A protein surface that mixes greasy side chains with charges and exposed backbone poses a chemical problem: a binder must shield the nonpolar parts from water without stranding the polar ones. Here a nanobody faced such a surface, formed by helices and loops of 3-hydroxybutyryl-CoA dehydrogenase. All structures and changes in binding described here were computed, and none was measured.

Target: MGPFELNDAVGIDIGFNVFKTLYEGYKDPKFRPPLLMEKMVQAGDLGKKTGKGWYDYTSGEKKPRKDLNL

Starting nanobody: QVQLQESGGGLVQAGGSLRLSCAASGSTSSIFAMGWYRQAPGKQRELVAVIALDITRYADSVKGRFTISRDNAKNTVYLQMDSLRPEDTAVYYCNAEAADRGLHSYWGQGTQVTVSS

Modelled complex:
Amino acid sequence: MGPFELNDAVGIDIGFNVFKTLYEGYKDPKFRPPLLMEKMVQAGDLGKKTGKGWYDYTSGEKKPRKDLNL
Amino acid sequence: QVQLQESGGGLVQAGGSLRLSCAASGSTSSIFAMGWYRQAPGKQRELVAVIALDITRYADSVKGRFTISRDNAKNTVYLQMDSLRPEDTAVYYCNAEAADRGLHSYWGQGTQVTVSS
């Protein structure tokens, strides 16, 4: 069991938009979305709903992604 | 840094209810998702429920019986567990995913839920 399974379950785009909206509203750098999260959204890797997110679900099981390299 | 403290576990008869709480402290504004996992003896830890903003998701085995909710004023997430069954017996763990100078995952120490037949 690794981190960020929750993010994959709700959608990485949801987490990204949480931070983006808070940053735009408060202008506090602590709300700036992480670059890796933004890259995931741009690639369309949004979590379980798209087959890939922080984990790979294309097999029907949660599997590690070894192709994440930033 | 985020600290998580679970409470509300215990022994309950089948058909009964429990409400688990997970209080978060520390850098809580960096949290983008919180949820509950459970681990029964001899089994792998499994995701039970997750909440991010107003979005919730549940494991199929608990849909309609469990409800996750959040009180932002208290930085606390709840798991209301209704119509409990013996197979819900497990240690329940709170988990928070945060973005603060990188990506971090934080865990509580767990609270035992035992459902007797």

Residues are numbered sequentially along each chain, not by an antibody scheme. Every change was made in the nanobody.

## Mutant 1: S29D/L103Y

S29 in CDR1 and L103 in CDR3 had no assignable partners, since the starting design could not be placed reliably on the target. Predicted binding was much stronger with S29D/L103Y, and this mutant became the current lead. D29 formed a salt bridge with target K30, while Y103 lay against target F4, N7, F19 and M37. Charge pairing and aromatic burial were both plausible contributors, but the double change could not separate them.

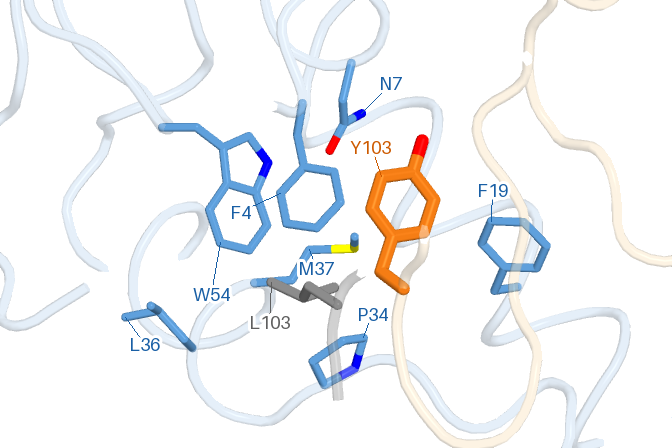
L103Y near target F4, N7, F19 and M37, with the old side chain gray, the new one orange and target residues blue. Throughout, dashed lines are the polar contacts of just the one model drawn; the text counts only contacts that most of the models share.

## Mutant 2: D29S/E97Y

D29S removed the acid paired with target K30. E97Y replaced a CDR3 glutamate that touched target F4 and L6 and hydrogen-bonded to the backbone of E5, L6 and N7. The pair was predicted to be severely damaging, leaving no dependable binding geometry. Either lost carboxylate could have been responsible.

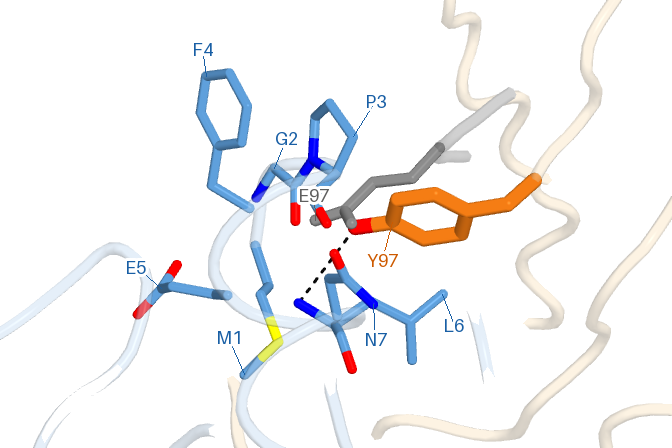
E97Y beside target F4, E5, L6 and N7.

## Mutant 3: G35P

G35, in CDR1, only grazed target L6. With proline there, the modelled interaction got far weaker and no clear complex emerged. Proline restricts the backbone and lacks an amide hydrogen, so it may have distorted the supporting strand.

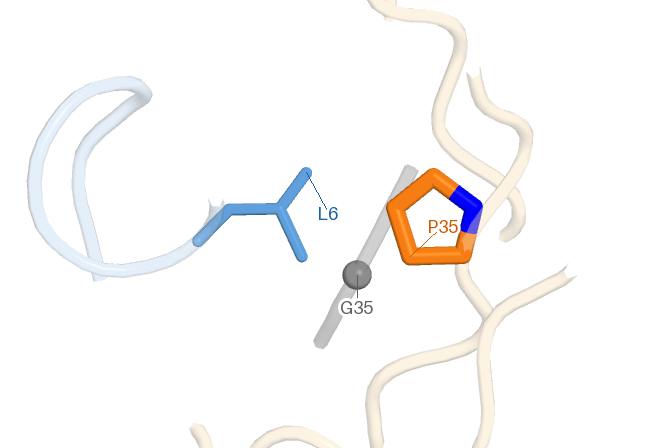
G35P near target L6.

## Mutant 4: S30R

S30 in CDR1 lightly brushed target F19 and F31. Arginine made predicted binding weaker, even though it reached target F19 and K30 and hydrogen-bonded to the backbone of K30 and R32. Elsewhere, nanobody F32 left target V10 and I14 for M37, amid other shifts. Accommodating the long side chain may have cost more than its new bonds returned.

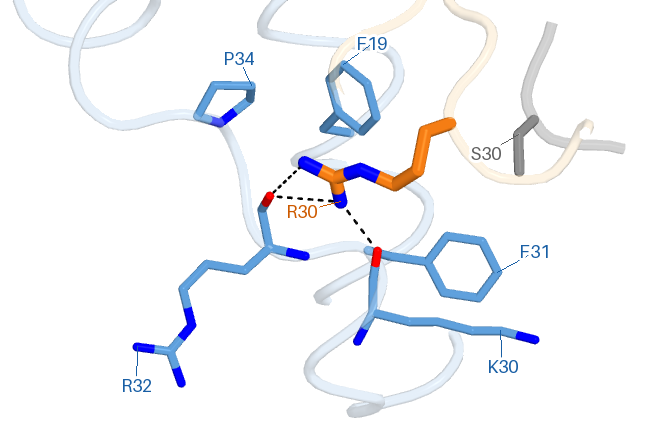
S30R among target F19, K30, F31 and R32.

## Mutant 5: E97M

E97M alone altered the glutamate that bonded to the target backbone at E5, L6 and N7. It was predicted to be highly damaging, and the nanobody's placement became uncertain. Methionine has similar reach but cannot replace a carboxylate, which probably accepted hydrogen bonds from the amides at the start of that helix.

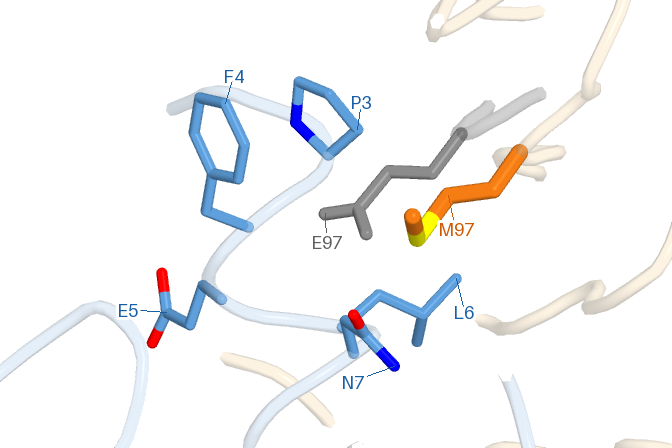
E97M alongside target F4, E5, L6 and N7.

## Mutant 6: D29E/S105M

D29E lengthened the acid paired with target K30, and S105M enlarged a CDR3 serine resting against target F4. Predicted binding became much weaker, with no trustworthy complex. A misplaced charge or crowding near F4 could explain this, but neither change was tested alone.

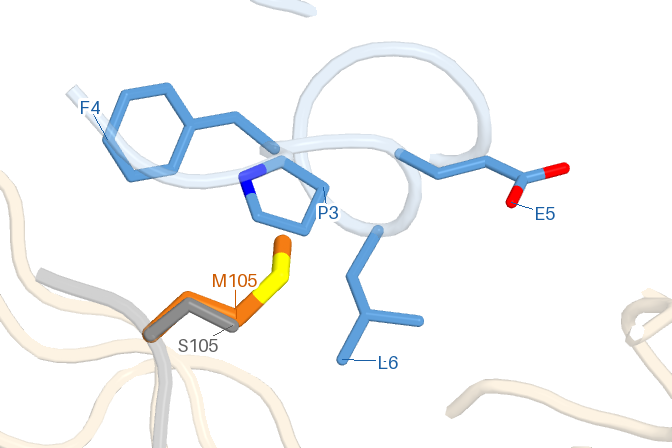
S105M laid onto the lead's pose, near target P3, F4, E5 and L6.

## Mutant 7: E97I

E97I put a branched hydrocarbon in place of the backbone-bonding glutamate beside target F4 and L6. The modelled interaction weakened sharply and lost its defined orientation. As with methionine, nonpolar contact apparently could not substitute for hydrogen bonds.

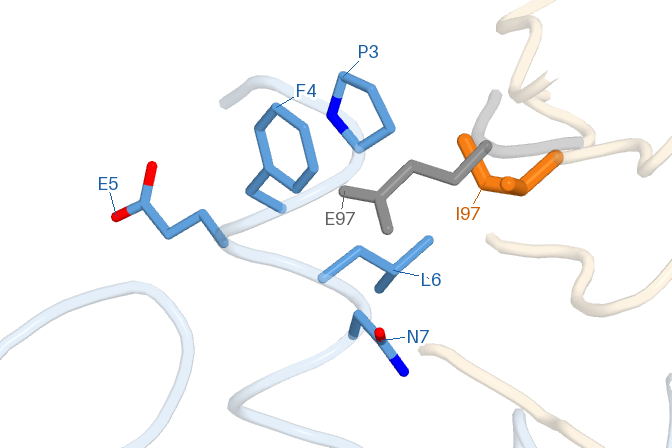
E97I next to target F4, E5, L6 and N7.

## Mutant 8: D29T

D29T exchanged the salt-bridge partner of target K30 for a neutral residue of similar size. This was predicted to be very damaging, and no reliable arrangement remained. The charge therefore seemed important, although the earlier glutamate double mutant left open whether any acid would do.

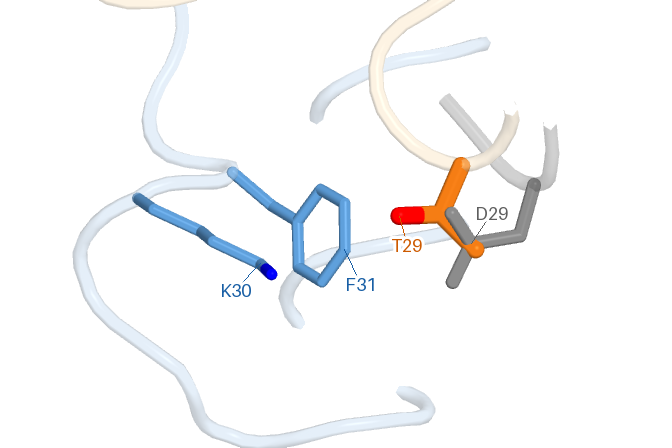
D29T near target K30 and F31.

## Mutant 9: R101H

R101 in CDR3 made only glancing contact with target K30. Histidine was predicted to be advantageous, and the mutant became the current lead. H101 settled against target P29 and K30 and formed a backbone-to-backbone hydrogen bond with K30. Removing a positive charge beside the lysine probably let the loops approach more closely.

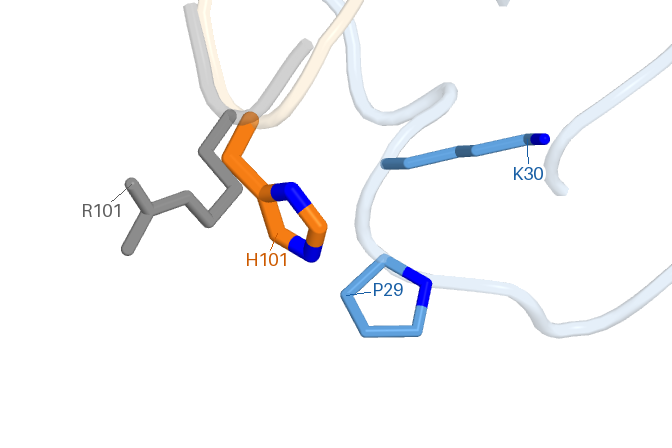
R101H beside target P29 and K30.

## Mutant 10: F32V

The F32 ring in CDR1 covered target N7, V10, I14, G15 and F19. Predicted binding was far weaker with valine, and the model offered no convincing placement. Valine was likely too short to fill this broad, mostly nonpolar patch.

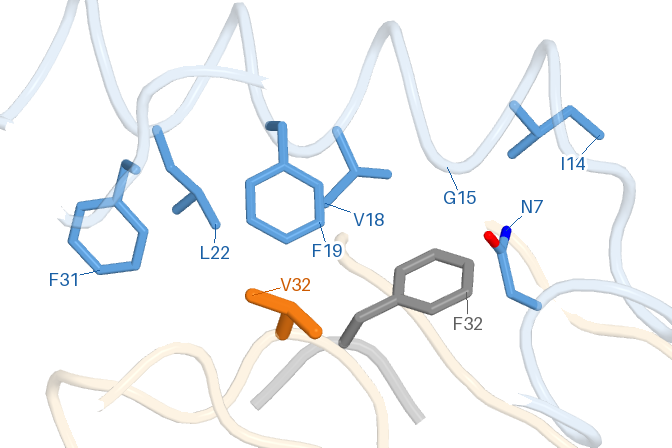
F32V among target N7, I14, G15 and F19.

## Mutant 11: G102A

G102 in CDR3 just skimmed target P34. Adding a methyl group made the modelled interaction much weaker. A102 found no lasting partner, and nanobody F32 moved from target V10, I14 and G15 toward F4. The loop may have needed glycine's small size or backbone freedom.

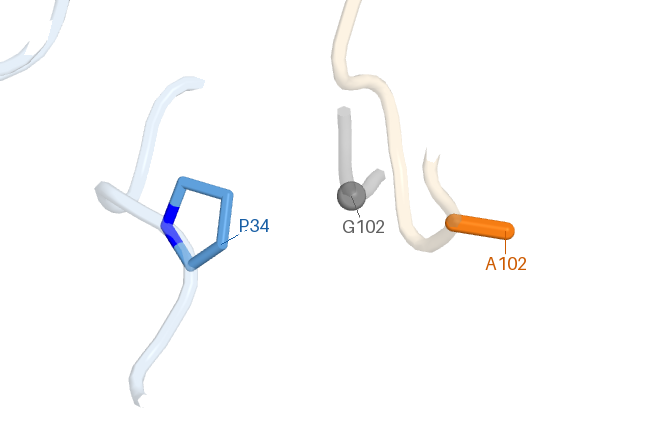
G102A near target P34.

## Mutant 12: Y103L

Y103 lay against target F4, N7, F19, P34 and M37. Restoring the original leucine was predicted to be strongly damaging. L103 kept F4 and F19 and reached target W54 but lost the others, while nanobody F32 and H101 also shed contacts. This isolated the tyrosine's contribution, which probably came from its broad ring spanning the patch.

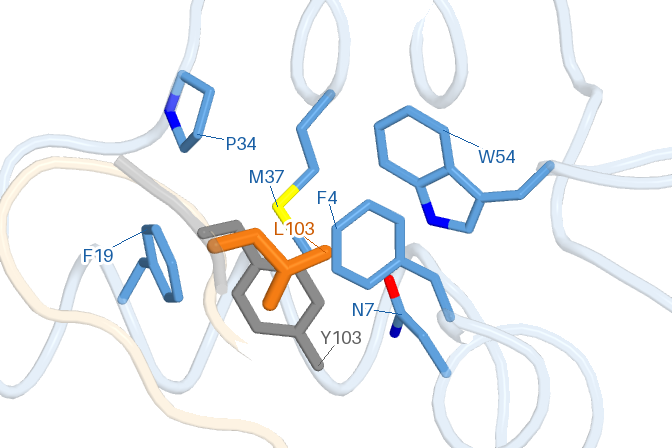
Y103L among target F4, N7, F19, P34, M37 and W54.

## Mutant 13: I55V

I55 in CDR2 rested on target V10 and I14. Shortening it by a carbon left predicted binding much weaker. V55 kept both partners, so its own contacts did not explain the result. Nanobody F32 lost those same partners and H101 lost target P29, suggesting a wider shift.

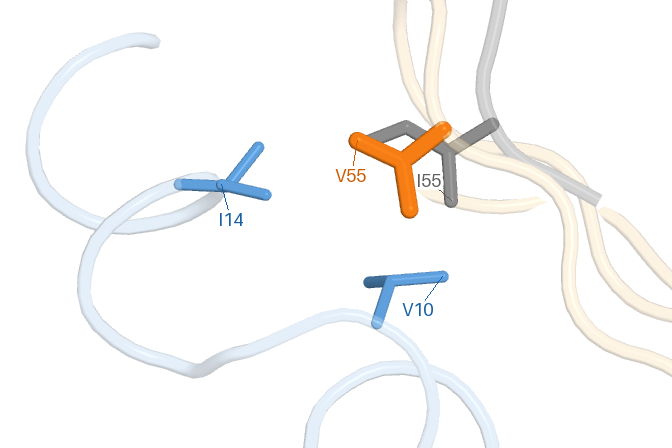
I55V against target V10 and I14.

## Mutant 14: G102D

G102D placed an acid at the glycine that skirted target P34. The modelled interaction got far weaker. D102 made no persistent contact, nanobody H101 lost target P29 and its backbone bond to K30, and nanobody F32 lost target I14. Together with alanine, this suggested that the loop accommodated a side chain poorly here.

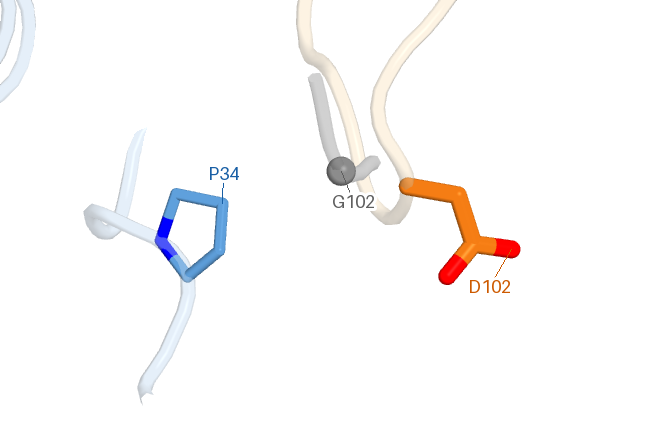
G102D near target P34.

## Mutant 15: S30M/G35H

S30M/G35H enlarged two small CDR1 residues, the serine at the edge of target F19 and F31 and the glycine just reaching target L6. The combination was predicted to be severely damaging, with no settled binding mode. Crowding at either position was possible.

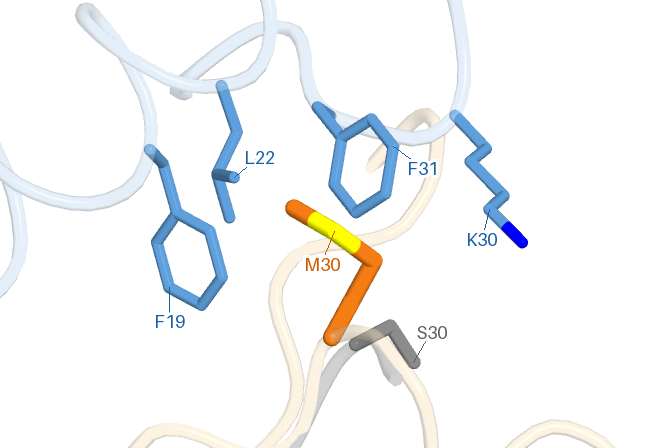
S30M laid onto the lead's pose, near target F19, L22, K30 and F31.

## Mutant 16: A99L

A99 in CDR3 touched target F19. Predicted binding was stronger with leucine, making this the current lead. L99 retained F19 and extended to target F31 and P34, while nanobody D100 gained contact with target K30. The larger side chain probably filled nonpolar space that alanine had left open.

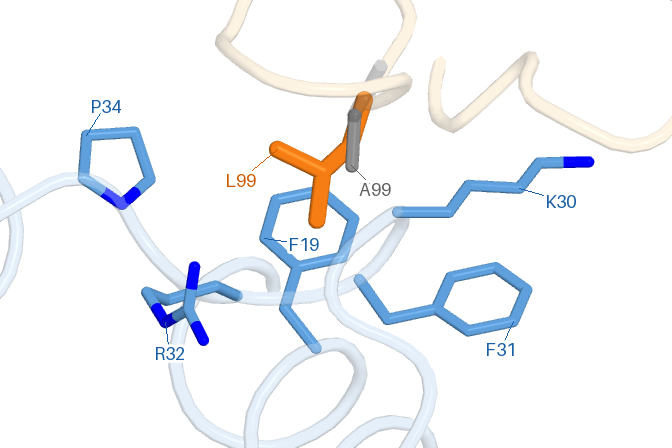
A99L among target F19, K30, F31 and P34.

## Mutant 17: S30Y

In the current lead, S30 made only faint contact with target K30. Tyrosine weakened the modelled interaction greatly, and the complex could no longer be positioned with confidence. Like arginine, it may have been too bulky for this position.

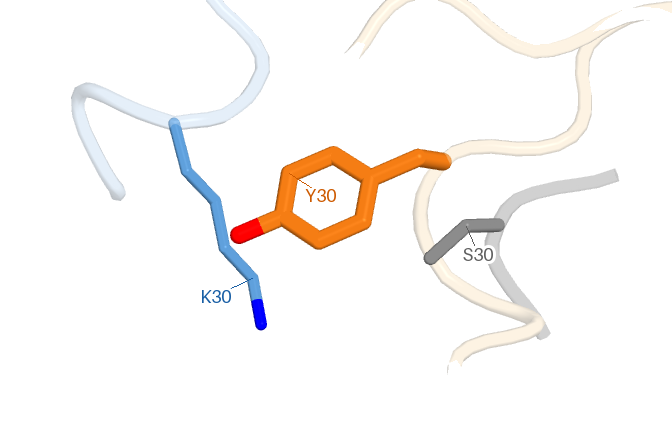
S30Y near target K30.

## The final design

The best design overall was mutant 16, carrying S29D/A99L/R101H/L103Y. Its interface was confidently modelled, and its predicted binding was far stronger than that of the starting nanobody.

Final nanobody: QVQLQESGGGLVQAGGSLRLSCAASGSTDSIFAMGWYRQAPGKQRELVAVIALDITRYADSVKGRFTISRDNAKNTVYLQMDSLRPEDTAVYYCNAEALDHGYHSYWGQGTQVTVSS

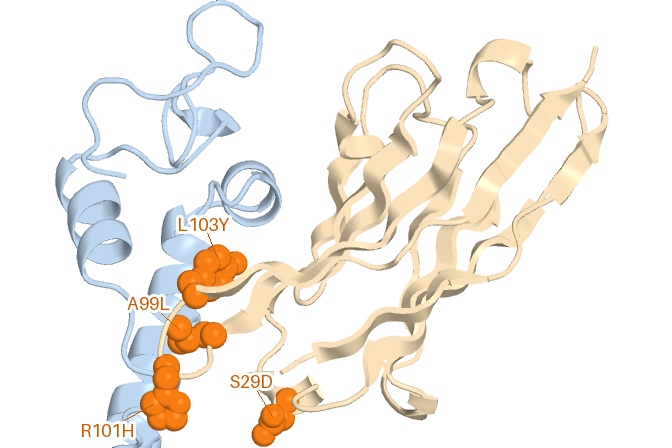
The whole final complex, with the target pale blue, the nanobody pale orange and side chains that differ from the start as orange spheres.

The predictions favored broad coverage of the target's nonpolar surface. In the nanobody, that meant aromatic F32 over target V10, I14, G15 and F19, aromatic Y103 over target F4, N7, F19 and M37, leucine at 99 toward target F31 and P34, and isoleucine at 55 against target V10 and I14.

They also favored well-placed polar partners: nanobody E97 for the target backbone at E5 to N7, and nanobody D29 for target K30, with histidine preferred to arginine nearby at 101. The changes to avoid, by these predictions, were removing either acid, shrinking nanobody residues 32, 55 or 103, adding bulk at 30, putting proline at 35 and replacing the glycine at 102.